# Nanobody swaps against a GYD family protein

The target is a GYD family protein: MAMYLILTRLEPTAVSDPAELKTIAETVKAKIKERCPSVDWKDSYATLGQFDVIDLVESDDPKEVERAAMIIRSYGHGSTETLLATPWKEFLEAM

The starting nanobody, numbered sequentially along its chain: QVQLVESGGGSVQAGGSLRLSCAASGNTGSIFAMGWFRQGPGKEREGVASIFTSAGITYYTDSVKGRFTISQDNAKNTIYLQMNSLKPEDTAMYFCAGGVGLWGDELDESEYDYWGRGTQVTVSS

Predicted starting complex, target first:
Amino acid sequence: MAMYLILTRLEPTAVSDPAELKTIAETVKAKIKERCPSVDWKDSYATLGQFDVIDLVESDDPKEVERAAMIIRSYGHGSTETLLATPWKEFLEAM
Amino acid sequence: QVQLVESGGGSVQAGGSLRLSCAASGNTGSIFAMGWFRQGPGKEREGVASIFTSAGITYYTDSVKGRFTISQDNAKNTIYLQMNSLKPEDTAMYFCAGGVGLWGDELDESEYDYWGRGTQVTVSS
């Protein structure tokens, strides 16, 4: 399986309190599970800086990763950037 | 820490109904999902129904769809399981569970961090 980082910026006006963040996260998870069943969600991080959330996912199907990113944008009220990632040790071993 | 206390178990004849309650107390703000699991005689514990507590999205195992309904009262930090059209195979110890995880199977017990002690449901033919 290939590894991806989905980097998310939440719209400033999309969230007004912590309960709304939980509702957004639950809604996004439900839609991803429904429509992207082969995406394996490994971890999620709330981050400081230009992105608010980083999701670490694995999949054999890049189209499902893009669908997951689209669901985050649609139901999560934010923008995304998606990175294909290789663990540093694995990258060096292939050199 | 979170404590979960189930109530409402008992004995009923096939075709009957029971309503289970689970009251959550303690640091419940970290809980993302709550659910009901059951363990019948000689069986492994299985997920029955779960609910995302903020969005109200529900999940059911196939064998209970149309018969069982999970619901919540957030003002009381309580979830319910309405069990209708009960069958002898529904006989089990029913456990309430609470989880902080986001990305696992909502009916997989490994996704749940807090557990009640269980309440017995017995359905006689």
């Amino acid at each position: 399986m290939a590894m991806y980082l989905i980097l998310t910026r939440l719209e400033p006006t999309a969230v007004s309190d912590p309960a709304e963040l939980k509702t957004i996260a639950e809604t996004v998870k439900a839609k991803i599970k429904e429509r992207c069943p082969s995406v394996d969600w490994k971890d999620s991080y709330a981050t400081l800086g230009q992105f608010d959330v980083i999701d670490l996912v694995e999949s054999d199907d890049p189209k499902e990763v893009e669908r997951a990113a689209m669901i985050i944008r649609s139901y999560g009220h934010g923008s995304t950037e998606t990175l294909l990632a290789t663990p540093w040790k694995e990258f060096l071993e292939a050199m | 820490q979170v404590q979960l206390v189930e109530s409402g178990g008992g004995s009923v004849q096939a075709g009957g109904s029971l309503r289970l309650s689970c009251a959550a107390s303690g640091n419940t703000g970290s809980i993302f999902a709550m659910g009901w699991f059951r363990q019948g005689p000689g069986k492994e514990r299985e997920g029955v129904a779960s609910i995302f507590t903020s969005a109200g999205i529900t999940y059911y195992t196939d064998s209970v769809k149309g018969r069982f309904t999970i619901s919540q009262d957030n003002a009381k930090n309580t979830i319910y399981l309405q069990m209708n059209s009960l069958k002898p195979e529904d006989t089990a110890m029913y456990f309430c569970a609470g989880g902080v995880g986001l990305w696992g199977d909502e009916l997989d017990e490994s996704e749940y961090d807090y557990w009640g002690r269980g309440t017995q449901v017995t359905v006689s033919s």

All structures and binding changes described here are a computer model's predictions, not laboratory observations.

## A33→T/T53→V/S54→N

In the binder, S54 rests against target K22 and T23 and makes a backbone hydrogen bond to E26. T53 grazes E26, and A33 has no stable contact. Is this mutant predicted to be beneficial, detrimental or neutral?

Beneficial, and it becomes the parent sequence. N54 keeps serine's contacts, adds a backbone hydrogen bond to T23, and both touches and hydrogen-bonds E26 through its side chain. The longer amide plausibly reaches that carboxylate better, though the other swaps may contribute.

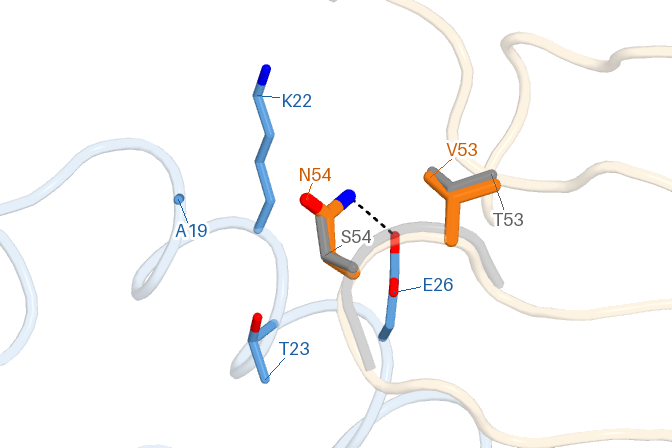
S54→N and T53→V beside target A19, K22, T23 and E26, with old side chains gray, new ones orange and target residues blue. The close-ups each come from a single predicted structure, whose polar contacts are dashed; the description keeps to bonds found in a majority of the models.

## F52→T/V53→R

Binder F52 lies against target E26 and K29, while V53 brushes E26. Are these swaps likely to strengthen binding?

No, they are predicted to weaken it greatly. The mutant cannot be placed reliably on the target, so blaming the lost ring or the added charge is guesswork.

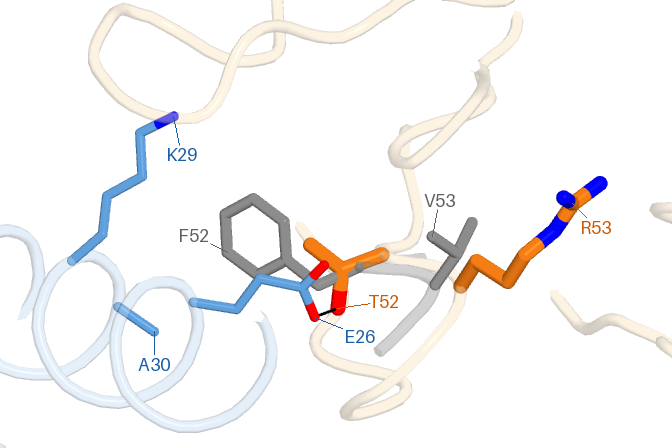
F52→T and V53→R with target E26, K29 and A30.

## F52→K/W103→L/G104→D

Binder W103 contacts target K29, I32 and W41 and hydrogen-bonds to S44. F52 covers E26 and K29, and G104 makes a backbone hydrogen bond to K29. True or false: replacing all three would boost affinity?

False; predicted affinity falls steeply, and no dependable binding arrangement emerges. Removing two aromatic side chains may cost too much packing.

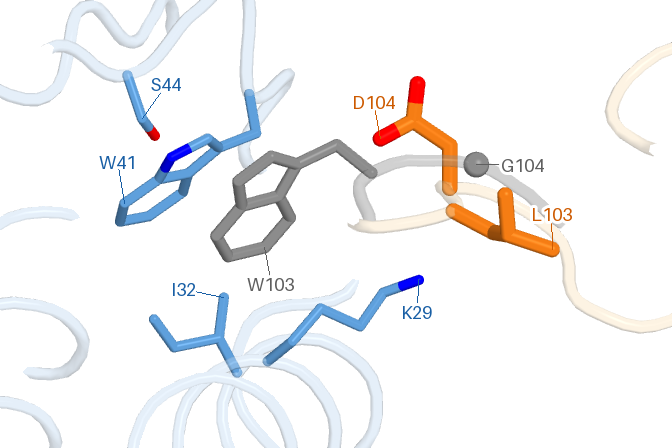
W103→L and G104→D laid onto the parent's pose, with target K29, I32, W41 and S44.

## I57→V/E106→D

Binder I57 touches target A30, and E106 forms salt bridges with K29 and K33. Is shortening both enhancing, neutral or detrimental?

Neutral in the model, so the parent sequence stays. V57 still reaches A30, and D106 keeps both bridges while losing glutamate's packing against K33. Charge seems to matter more than length here.

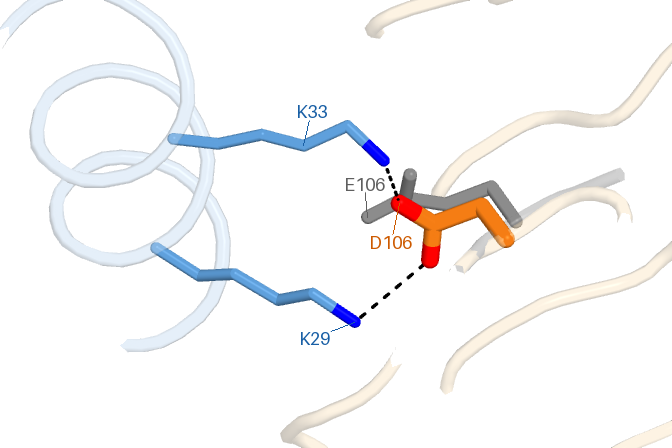
E106→D with target K29 and K33.

## G29→D/F52→W

Binder G29 makes a backbone hydrogen bond to target K22, and F52 sits against target E26 and K29. Which should bind more tightly, mutant or parent?

The parent, by prediction. D29 and W52 keep the same partners, so contacts do not explain the loss. The larger ring may fit less well, or the loop may prefer glycine's flexibility.

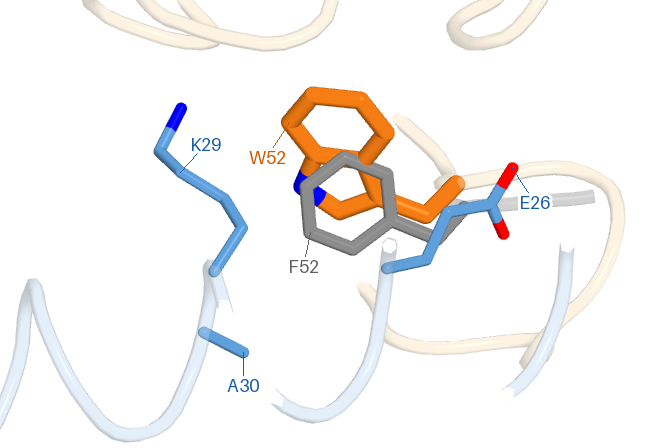
F52→W with target E26, K29 and A30.

## V53→L/W103→P

Binder V53 skims target E26, while W103 spans helix residues K29 and I32 and strand residues W41 and S44. What should these swaps do to target engagement?

Much weaker engagement is predicted. L53 still skims E26, and P103 keeps tryptophan's packing partners but loses the S44 hydrogen bond. Binder L102 trades its packing against A25, E26 and K29 for W41 and D43, suggesting that proline reshapes the loop.

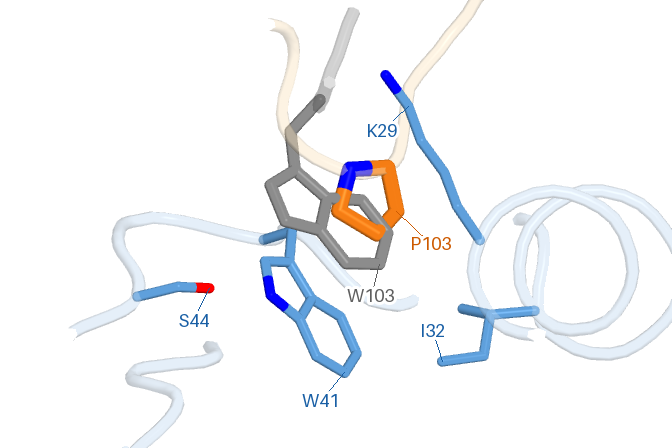
W103→P with target K29, I32, W41 and S44.

## E109→P/E111→D

Neither E109 nor E111, both in the binder's CDR3 loop, touches the target consistently. Would you call these swaps beneficial, detrimental or neutral?

Beneficial, the model says, and both join the parent sequence. The new residues make no lasting target contact to explain the gain. Proline might steady the loop in a useful shape.

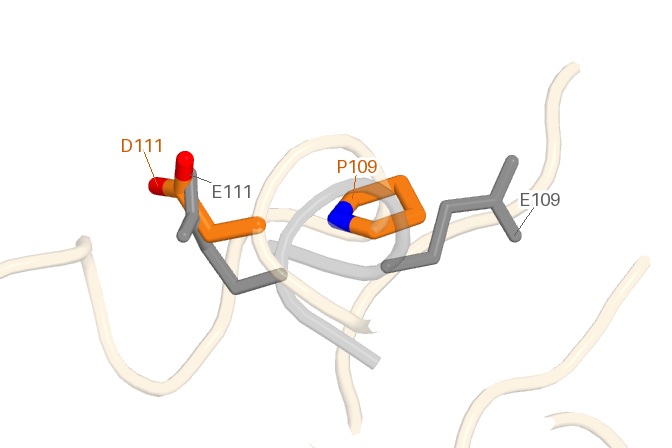
E109→P and E111→D, with no target residue near enough to draw.

## I31→L/G101→N

Binder I31 in CDR1 and G101 in CDR3 also lack stable target contacts. Is this mutant likely to bind more strongly?

Yes, stronger binding is predicted, and it becomes the parent sequence. Neither new residue engages the target steadily. The benefit may be indirect, perhaps through positioning their binder neighbors F32 and L102, which do.

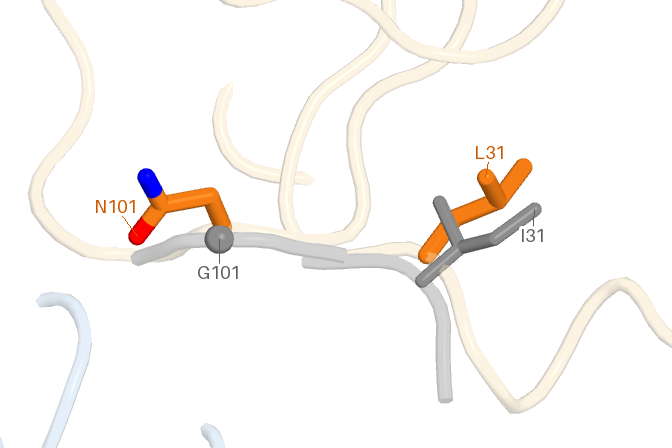
I31→L and G101→N, with no target residue close enough to show.

## N54→S/A55→S

Binder N54 touches target K22, T23 and E26 and hydrogen-bonds to E26, with which A55 also makes a backbone hydrogen bond. True or false: two serines would raise affinity?

False; computed affinity goes down. S54 loses the side-chain bond and packing with E26, although S55 gains both and binder L31 adds a backbone bond to K22. Apparently it matters which position holds E26.

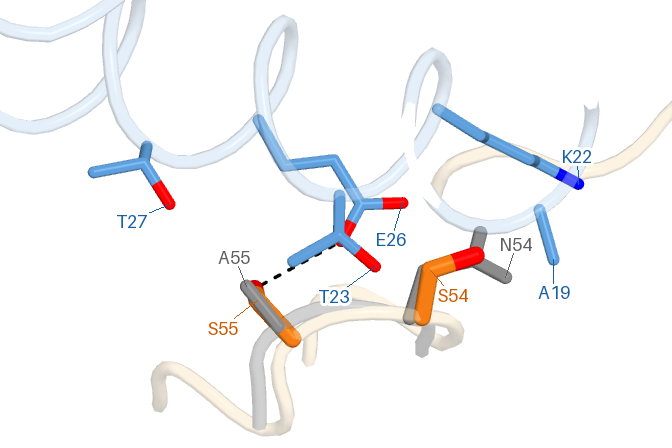
N54→S and A55→S with target A19, K22, T23, E26 and T27.

## I57→L/Y59→N/L102→T

Binder I57 meets target A30, Y59 leans on K33, and L102 nestles against A25, E26 and K29. Is the expected effect on affinity enhancing, neutral or detrimental?

Strongly detrimental. T102 retains only the backbone hydrogen bond to K29, N59 lets go of K33, and L57 merely grazes the helix. Lost packing at several positions is the likely cost.

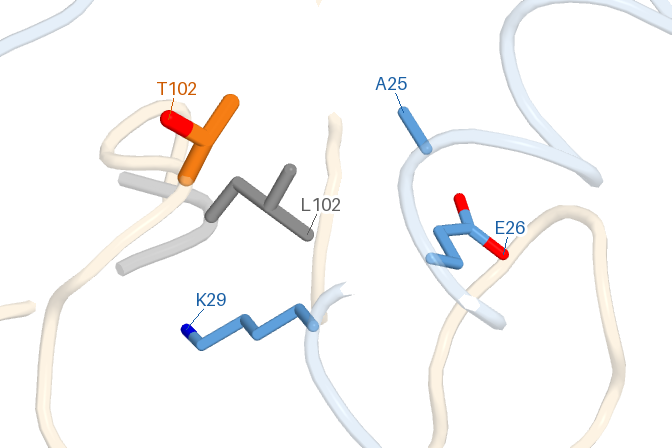
L102→T with target A25, E26 and K29.

## F52→T/L102→D

Binder F52 and L102 both press against target E26 and K29, and L102 also reaches A25. Does the mutant or the parent bind more tightly?

The parent, by a wide predicted margin. T52 hydrogen-bonds to E26 and D102 forms a salt bridge with K29, but each covers less of the helix, and binder W103 loses its S44 bond. Polar pairing seems a poor substitute for hydrophobic contact with the carbon stems of these charged target residues.

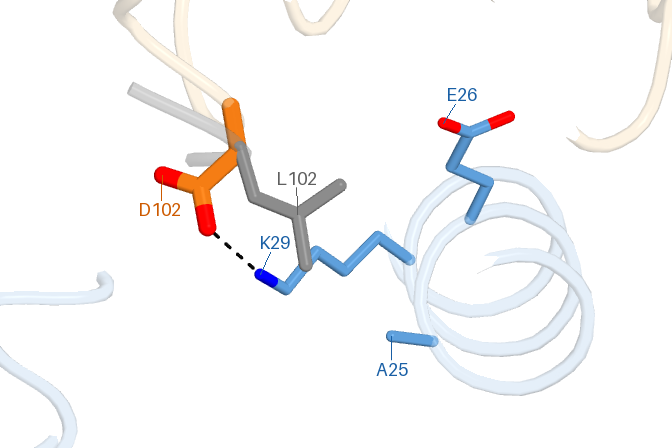
L102→D with target A25, E26 and K29.

## L31→I/W103→F

Binder L31 has no steady partner, while W103 contacts target K29, I32 and W41 and bonds to S44. How should engagement respond?

It is predicted to weaken. F103 keeps K29 and W41 but loses I32 and S44, consistent with a smaller ring lacking a hydrogen-bond donor. Reverting position 31 may also contribute.

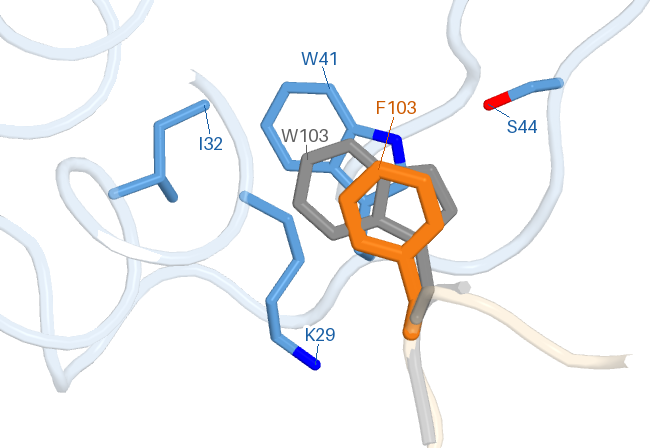
W103→F with target K29, I32, W41 and S44.

## F52→L/V53→Y/Y59→H

Binder F52 covers target E26 and K29, V53 brushes E26, and Y59 meets K33. Are these swaps beneficial, detrimental or neutral?

Highly detrimental in the model. Y53 still only brushes E26, L52 loses K29, and both H59 and binder E106 part from K33. A looser hold on the two lysines probably contributes.

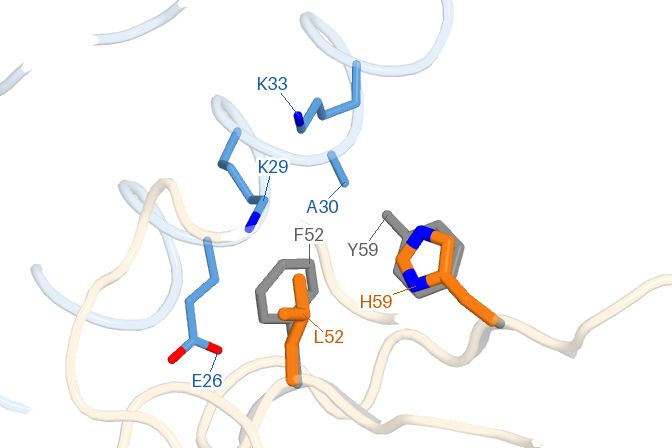
F52→L and Y59→H with target E26, K29, A30 and K33.

## I57→Y/D105→N

Binder I57 touches target A30, and D105 only just reaches K33. Are these swaps likely to strengthen binding?

No, predicted binding is about level, and the parent sequence stays. Y57 adds contact with T27, while N105 has no steady partner. Position 57 appears tolerant of different sizes.

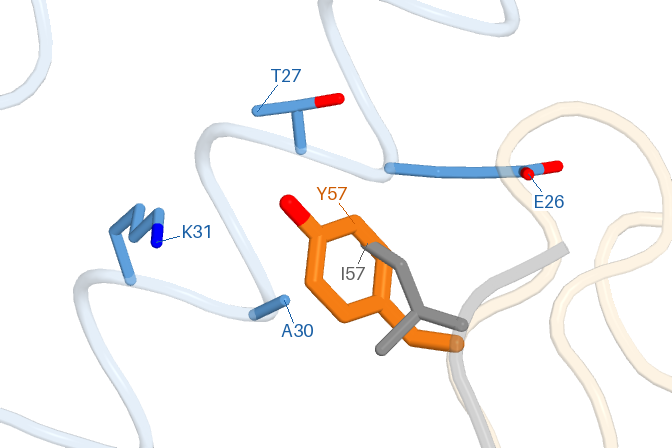
I57→Y with target E26, T27, A30 and K31.

## N54→E/W103→E

Binder N54 hydrogen-bonds to target E26, and W103 sits among K29, I32, W41 and S44. True or false: two glutamates would boost affinity?

False; modelled affinity drops sharply. E54 reaches A19 but loses the side-chain bond to E26. E103 bonds to S44, yet abandons tryptophan's packing partners and lies near target D43. Lost packing and repulsion between acids are plausible causes.

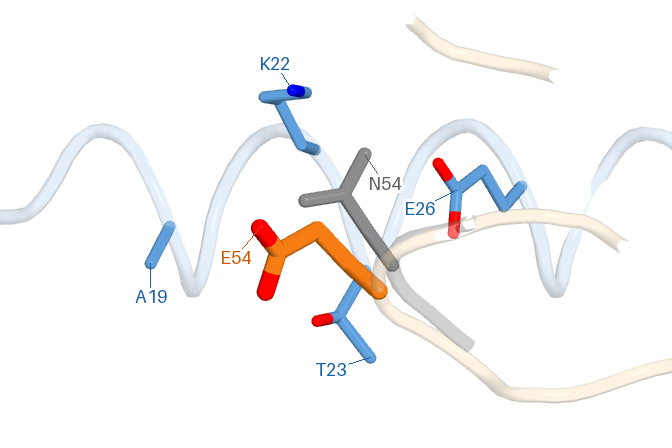
N54→E with target A19, K22, T23 and E26.

## Y59→Q/L102→R

Binder Y59 rests on target K33, and L102 on A25, E26 and K29. Would you classify these swaps as enhancing, neutral or detrimental?

Severely detrimental to predicted affinity. R102 gains a salt bridge with target D55 but gives up leucine's packing. Q59 loses K33, and binder W103 loses I32. Again, a new charge pair seems unable to repay lost nonpolar contact.

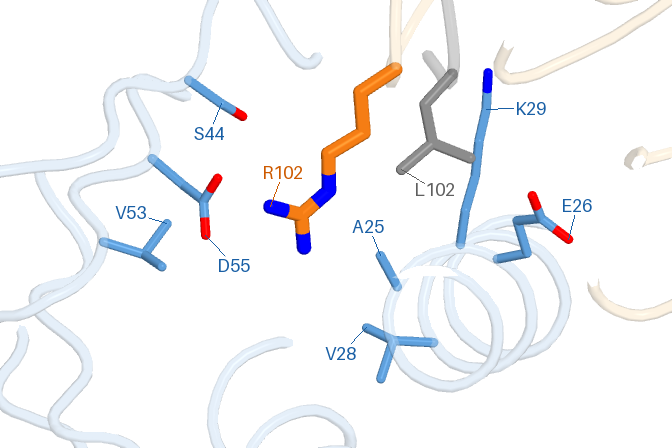
L102→R with target A25, E26, V28, K29, S44, V53 and D55.

## N54→A/W103→N

Binder N54 bonds to target E26, while W103 bonds to S44 and contacts K29, I32 and W41. What happens to engagement with smaller residues at both positions?

It is expected to be far weaker. A54 loses the side-chain bond to E26. N103 hydrogen-bonds to W41 and S44 but leaves K29 and I32, suggesting that polar bonds cannot replace the broad ring, though neither swap is tested alone.

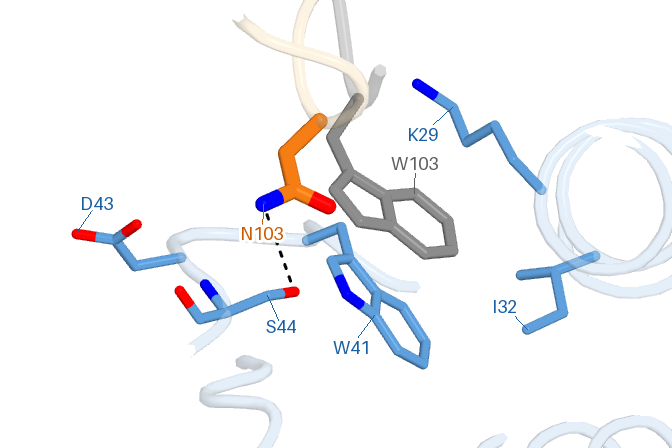
W103→N with target K29, I32, W41, D43 and S44.

## I31→L/A33→T/T53→V/S54→N/G101→N/E109→P/E111→D

The best design carries these seven swaps and is predicted to bind far better than the start: QVQLVESGGGSVQAGGSLRLSCAASGNTGSLFTMGWFRQGPGKEREGVASIFVNAGITYYTDSVKGRFTISQDNAKNTIYLQMNSLKPEDTAMYFCAGGVNLWGDELDPSDYDYWGRGTQVTVSS

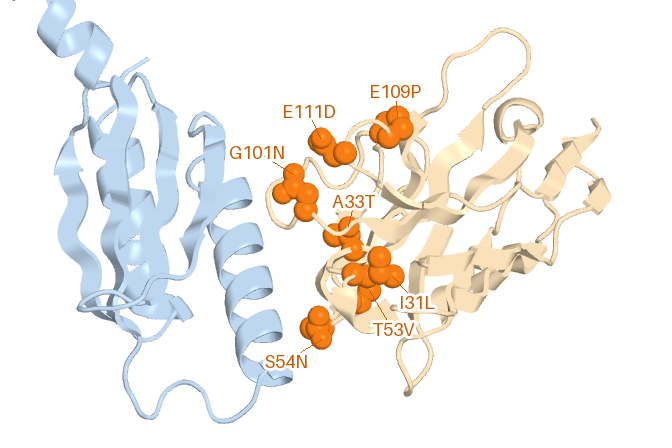
The final complex, with the target pale blue, the binder pale orange and side chains that differ from the start as orange spheres.

The predictions favor a binder that covers the target helix from K22 to K33 and reaches strand residues W41 and S44. Because every mutant combines swaps, individual preferences are inferences.

The binder's core appears to need phenylalanine at 52 and leucine at 102 against target E26 and K29, plus tryptophan at 103 to span helix and strands. Around it, the favored residues are asparagine at 54 to bond with E26, tyrosine at 59 against K33, and an acid at 106 to pair with K29 and K33. Position 57 is more forgiving, and loop swaps outside the contact surface can help.

The predictions argue against shrinking the core side chains or making them polar or charged, even when doing so adds a hydrogen bond or salt bridge.